A binder for this site on a Thermococcaceae transcription regulator had to cover a chemically mixed surface, where leucines and threonines lay among histidines and charged side chains. Burying nonpolar atoms generally helps binding, while stripping water from polar groups costs energy unless they find new partners.

Target sequence: MKVRDVLDKLDEKQKRTVMQCSETCSMPDLDREVDIHIDDEMIRFLKAISNPLRFRILKLLRDNWMCVCLISKILEQDQTLISHHLRTLKTLNLIDERKEGKMHFYRINRDVLEEYLAKVREGLV

Starting minibinder sequence: ESEIIRLMKRAYDEAENIDMATFIEISDAIAEKGAKEGMSEEDAAEFDRLYDEGIAIPKAKANQ

Computed backbone of the complex, before any changes:
Amino acid sequence: MKVRDVLDKLDEKQKRTVMQCSETCSMPDLDREVDIHIDDEMIRFLKAISNPLRFRILKLLRDNWMCVCLISKILEQDQTLISHHLRTLKTLNLIDERKEGKMHFYRINRDVLEEYLAKVREGLV
Amino acid sequence: ESEIIRLMKRAYDEAENIDMATFIEISDAIAEKGAKEGMSEEDAAEFDRLYDEGIAIPKAKANQ
Repeated sequence: MKVRDVLDKLDEKQKRTVMQCSETCSMPDLDREVDIHIDDEMIRFLKAISNPLRFRILKLLRDNWMCVCLISKILEQDQTLISHHLRTLKTLNLIDERKEGKMHFYRINRDVLEEYLAKVREGLV
Repeated sequence: ESEIIRLMKRAYDEAENIDMATFIEISDAIAEKGAKEGMSEEDAAEFDRLYDEGIAIPKAKANQ
């Protein structure tokens, strides 16, 4: 999408507004392509890790397999809330689950996390 | 029927109409309310079922 294509669709009043604004700020090259496409998967990842409790859970799970009980005690949070966040992380494939006996253990899926971080970098850097 | 489960059923009913990130945000808010007020074991199990079934809908659409 070129900036010129967007500006050519404006009516005369809108064009005057844009031209007045451009007198005080830099206008982009009108023939330059701008990429405003949003990768929904990247945005979903960013929203998922922006939850403070969910981010703390990920920090705990970085190097160790942990059960929900231990996570709940360390973070001093209700076990049902921790379990909810673990479900969300598993649904997004950000953590792995291992069952040993009656216990369920979780750890970061490093490959998936690195893939999402690469998408964020590619979209913004 | 508790208010937590009523809210989660409403989120489930909207799952066809919202994206996955929005469903997660709504579910987060409901889960936090439930943790603060306390949920019975029965309500916690029902919450988990509604979450799992509800999130599958926008997840499938995201993969198309």

The 64-residue binder met the target with its second and third helices. All structures and outcomes here were computed from predicted interfaces rather than measured. Each variant was built on and compared with the reference, the best design up to that point.

## Variant 1: positions 44 and 51

A44→V and Y51→F, both in binder helix 3, left predicted binding about the same. V44 reached target T80, which alanine had only grazed. F51 still lay against target H84, R87 and T88 but lacked the hydroxyl that had hydrogen-bonded to T88. Elsewhere, binder A21 gained target K47, while binder M20 and K59 lost target L92 and T91, respectively. Gains and losses may have cancelled, and neither change was kept.

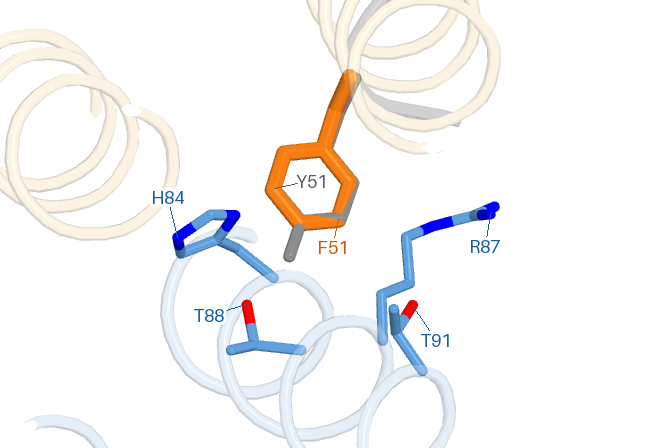
Y51→F beside target H84, R87 and T88, with the old side chain gray, the new one orange and target residues blue. These views use one predicted model apiece and draw its polar contacts as dashes; the description keeps to bonds found in a majority of the models.

## Variant 2: positions 31 and 35

With A31→M and A35→V in helix 2, predicted binding was stronger. A31 had touched only target H84, whereas methionine also reached T80 and L81. V35 added target T80 to alanine's contacts with D78 and L81. Fuller coverage of this patch probably outweighed losses elsewhere, including binder K59's hydrogen bond to the target T91 backbone. This design became the reference.

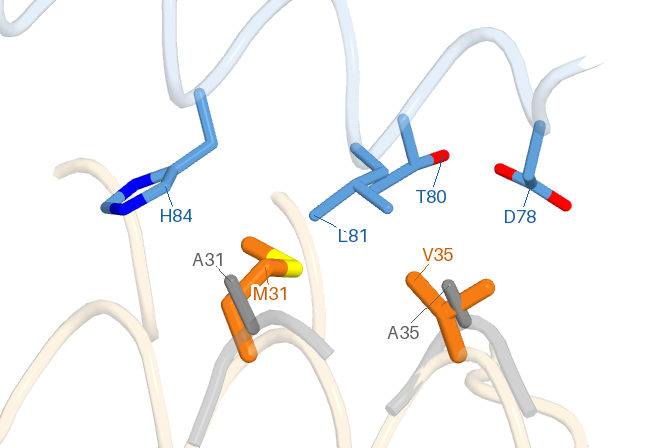
A31→M and A35→V with target D78, T80, L81 and H84.

## Variant 3: positions 21 and 32

The helix 2 changes A21→G and E32→Q made little difference to the ranking. Glycine gave up alanine's packing against target K47, but binder D19 formed a salt bridge and T22 a hydrogen bond with that lysine, perhaps compensating. Position 32 remained marginal to the interface. The reference stood.

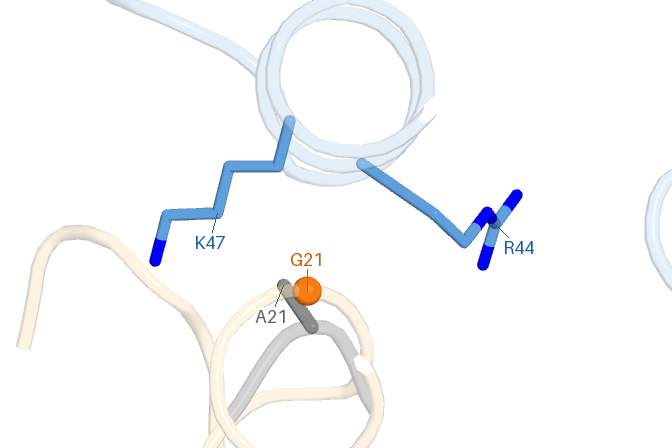
A21→G near target R44 and K47.

## Variant 4: positions 24 and 51

Combining I24→L in helix 2 with Y51→R made predicted binding far weaker. Leucine held target L92 but lost T88. Arginine preserved the hydrogen bond to target T88, yet lost the ring's packing on H84 and T88 and brought a positive charge close to R87. Repulsion and poorer packing probably both contributed, and the pair was discarded.

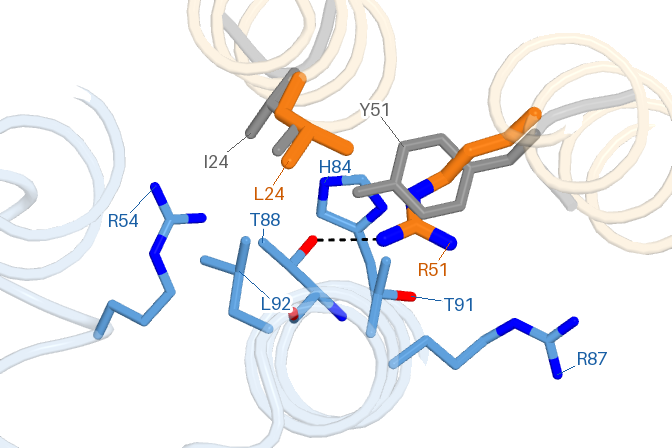
I24→L and Y51→R with target H84, R87, T88 and L92.

## Variant 5: positions 20 and 55

A design with M20→V in helix 2 and I55→V in helix 3 ranked lower and was dropped. The valines still met target R44 and T91, respectively. Smaller side chains may have buried less surface, but the contacts alone did not explain the decline.

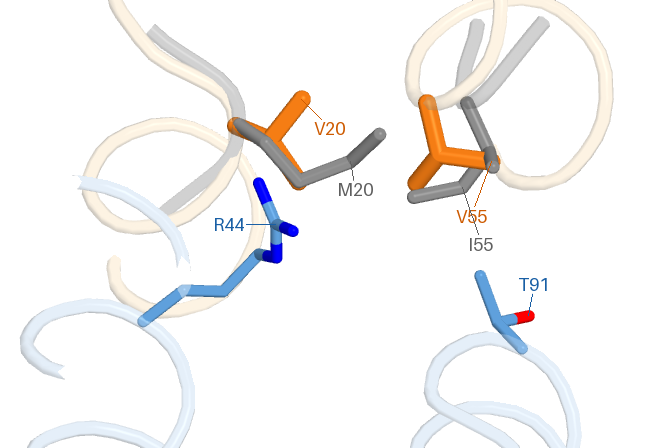
M20→V and I55→V with target R44 and T91.

## Variant 6: positions 25 and 28

After E25→R and D28→W in helix 2, the design ranked far lower and was rejected. It could not be placed reliably on the target. In the reference, D28 formed a salt bridge with target R54 and a hydrogen bond with H84, while E25 skimmed target K47. Trading these acids for a cation and a bulky ring plausibly suited the basic surface poorly.

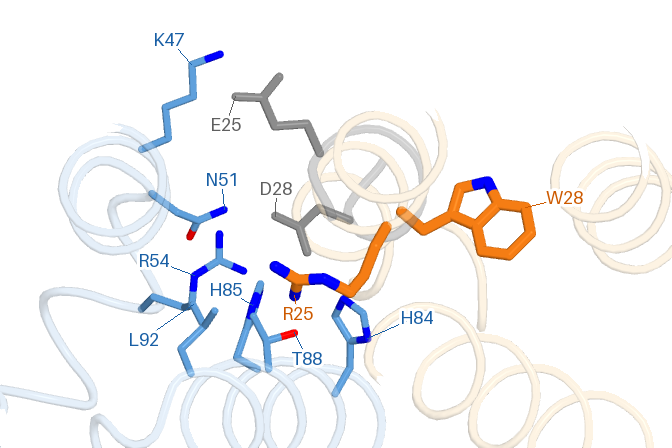
E25→R and D28→W laid onto the reference pose, near target K47, R54 and H84.

## Variant 7: positions 20 and 31

Predicted binding was far weaker with M20→E and M31→F, so neither was retained. M20 had rested on target R44, and M31 on target T80, L81 and H84. A rigid ring might fit poorly where flexible methionine had lain, but with no trustworthy arrangement of the complex, the cause stayed uncertain.

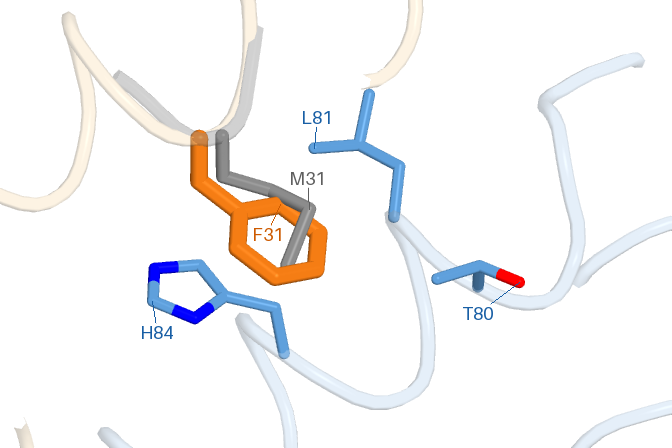
M31→F with target T80, L81 and H84.

## Variant 8: positions 20 and 35

Pairing M20→E with V35→A also ranked far lower, leaving the reference in place. Alanine lost target T80, while glutamate stayed against target R44 and even formed a salt bridge with it. A new ion pair thus did not ensure improvement, possibly because partly burying charges is costly.

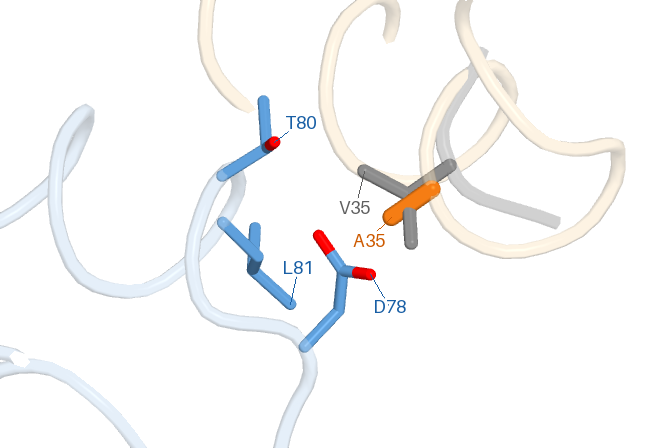
V35→A with target D78, T80 and L81.

## Variant 9: positions 24 and 47

I24→L, together with F47→W in helix 3, gave much weaker predicted binding. This time leucine held target T88 and lost L92. Tryptophan met target H84 as phenylalanine had, and binder E25 gained a salt bridge to target K47. In neither of its variants did leucine span isoleucine's partners, suggesting that branching mattered, although tryptophan's bulk may also have hurt. Both changes were set aside.

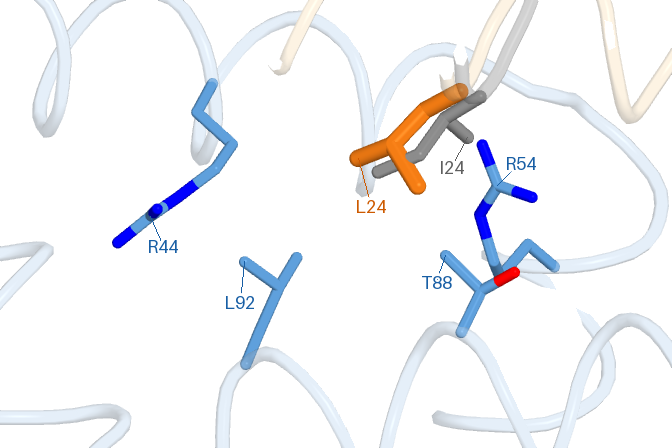
I24→L among target R44, R54, T88 and L92.

## Variant 10: positions 27 and 35

S27→H and V35→L in helix 2 sent the design far lower in rank, and it was not kept. Its position on the target was uncertain. S27 had only brushed target H84, and V35 had fitted against target D78, T80 and L81, so either larger side chain might have crowded the interface.

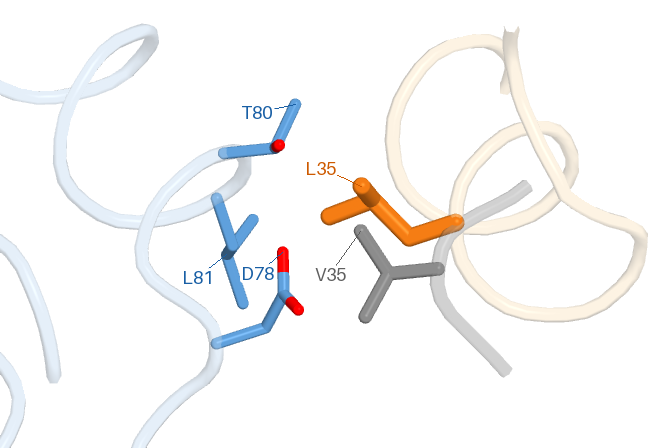
V35→L with target D78, T80 and L81.

## Variant 11: positions 35 and 51

With V35→A and Y51→F, predicted binding was essentially unchanged, and the reference stayed. Alanine again lost target T80, and phenylalanine preserved the ring's packing without the hydrogen bond to target T88. Tolerance of V35→A here pointed to M20→E as the likelier liability in variant 8, though Y51→F could have masked a cost.

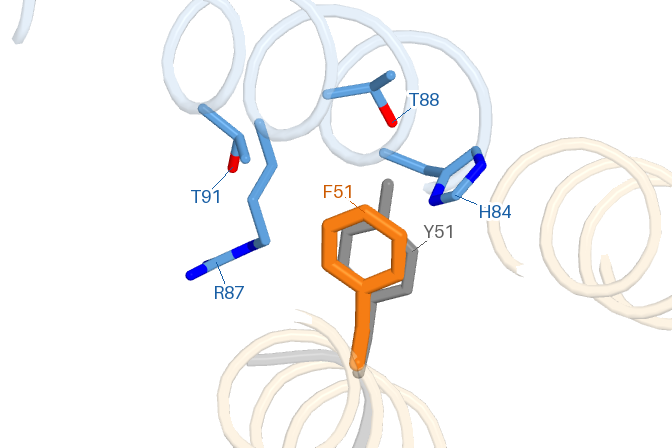
Y51→F with target H84, R87, T88 and T91.

## Variant 12: positions 48 and 51

The helix 3 pair D48→P and Y51→I ranked far lower and was abandoned. No dependable binding geometry emerged. The changes removed the acid that had paired with target R87 and the ring that had covered H84, R87 and T88. Proline, lacking a backbone NH, may also have disrupted the helix.

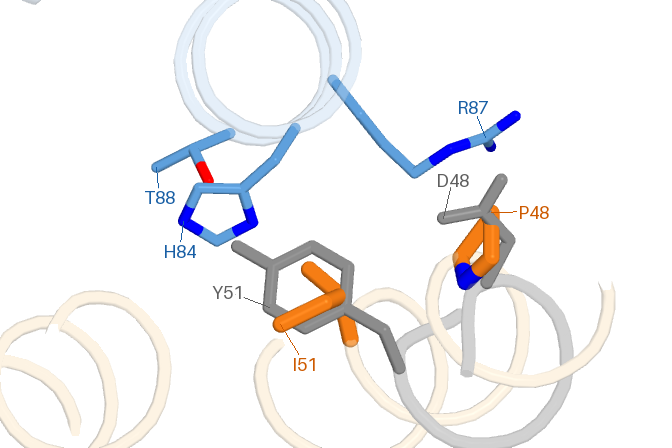
D48→P and Y51→I with target H84, R87 and T88.

## Variant 13: positions 48 and 51

D48→N with Y51→F gave stronger predicted binding. Both residues preserved their packing, although position 48 lost its salt bridge to target R87 and position 51 its hydrogen bond to target T88. Those polar interactions may not have repaid the cost of shedding water. Earlier designs containing Y51→F had ranked level, hinting at a role for D48→N, but it was never tested alone. Both changes entered the reference.

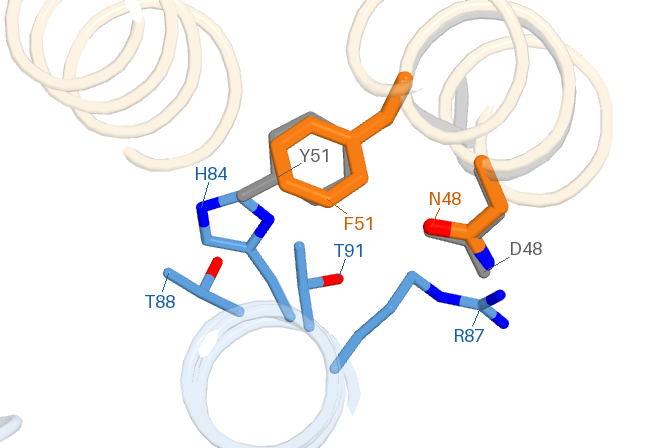
D48→N and Y51→F with target H84, R87 and T88.

## Variant 14: positions 28 and 31

Introducing D28→H and M31→L left predicted binding far weaker, and neither was adopted. The complex could not be modelled with confidence. As in variant 6, the carboxylate that engaged target R54 and H84 was gone, a plausible shared cause. Leucine might also have lacked methionine's reach across target T80, L81 and H84.

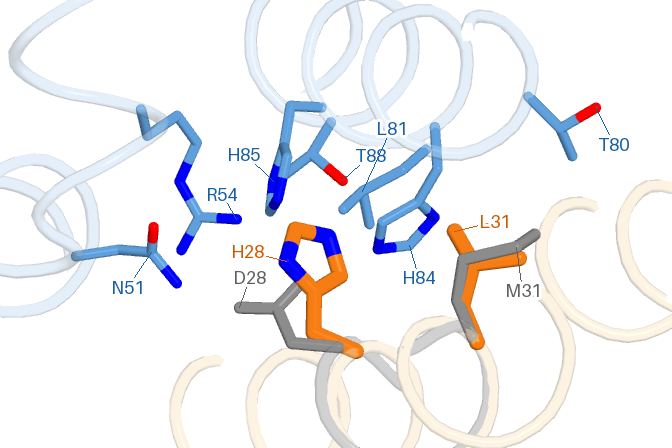
D28→H and M31→L laid onto the reference pose, near target R54, T80, L81 and H84.

## Variant 15: positions 27 and 44

The design carrying S27→T and A44→V ranked higher and became the reference. V44 settled against target T80, while T27, like serine, hardly reached target H84, and binder M31 lost target L81. Added packing on T80 may have helped, but A44→V had brought no net gain in variant 1, so threonine or the intervening changes could have mattered too.

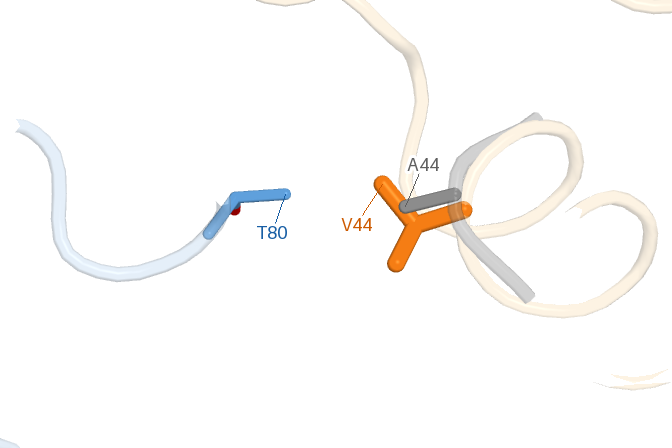
A44→V beside target T80.

## Variant 16: positions 24 and 51

Predicted binding became far weaker with I24→Q and F51→L. Glutamine lost isoleucine's packing on target T88 and L92, leucine only grazed target H84 and R87, and binder I55 left target T91. New interactions, from binder E25 to target K47 and from the binder A62 backbone to target D40, apparently could not replace this central packing. The changes were discarded.

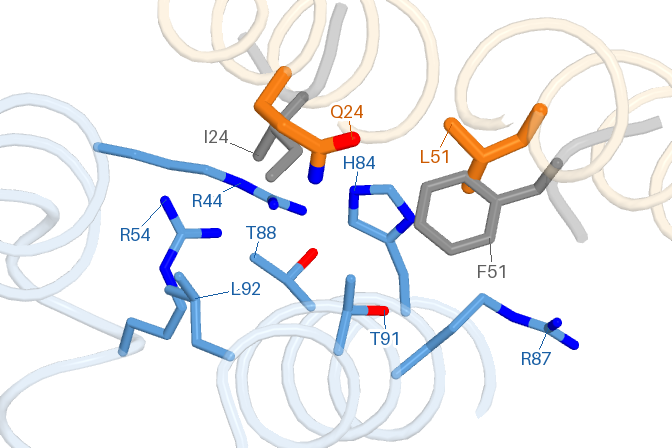
I24→Q and F51→L with target H84, R87, T88 and L92.

## The resulting design

The best design was variant 15, which ranked far higher than the start and carried S27→T, A31→M, A35→V, A44→V, D48→N and Y51→F.

Final sequence: ESEIIRLMKRAYDEAENIDMATFIEITDAIMEKGVKEGMSEEDVAEFNRLFDEGIAIPKAKANQ

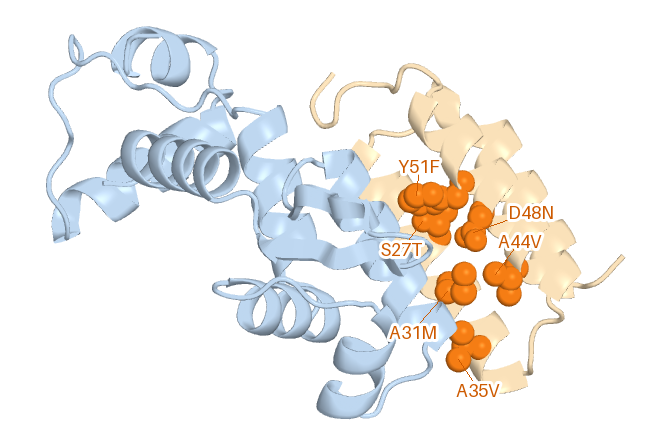
The final complex, with the target pale blue, the binder pale orange and side chains that differ from the start as orange spheres.

## What this target wanted

The predictions favored closely fitted nonpolar side chains on the binder: isoleucine at 24 across target T88 and L92, an aromatic ring at 51 over target H84, R87 and T88, and methionine at 31 with valines at 35 and 44 around target T80. Binder M20, F47 and I55 extended the packing to target R44, H84 and T91, respectively. Among polar groups, they favored aspartate at 28 facing target R54 and H84, and neutral asparagine at 48 while binder D52 maintained a salt bridge to target R87.

Because changes came in pairs, individual preferences remained inferences. The predictions disfavored designs that replaced binder I24 or D28, removed the ring at 51, put glutamate at 20 or proline at 48, or shortened 20 and 55 together. Designs with phenylalanine or leucine at 31, leucine at 35 or tryptophan at 47 also ranked far lower, suggesting that shape mattered more than nonpolar bulk.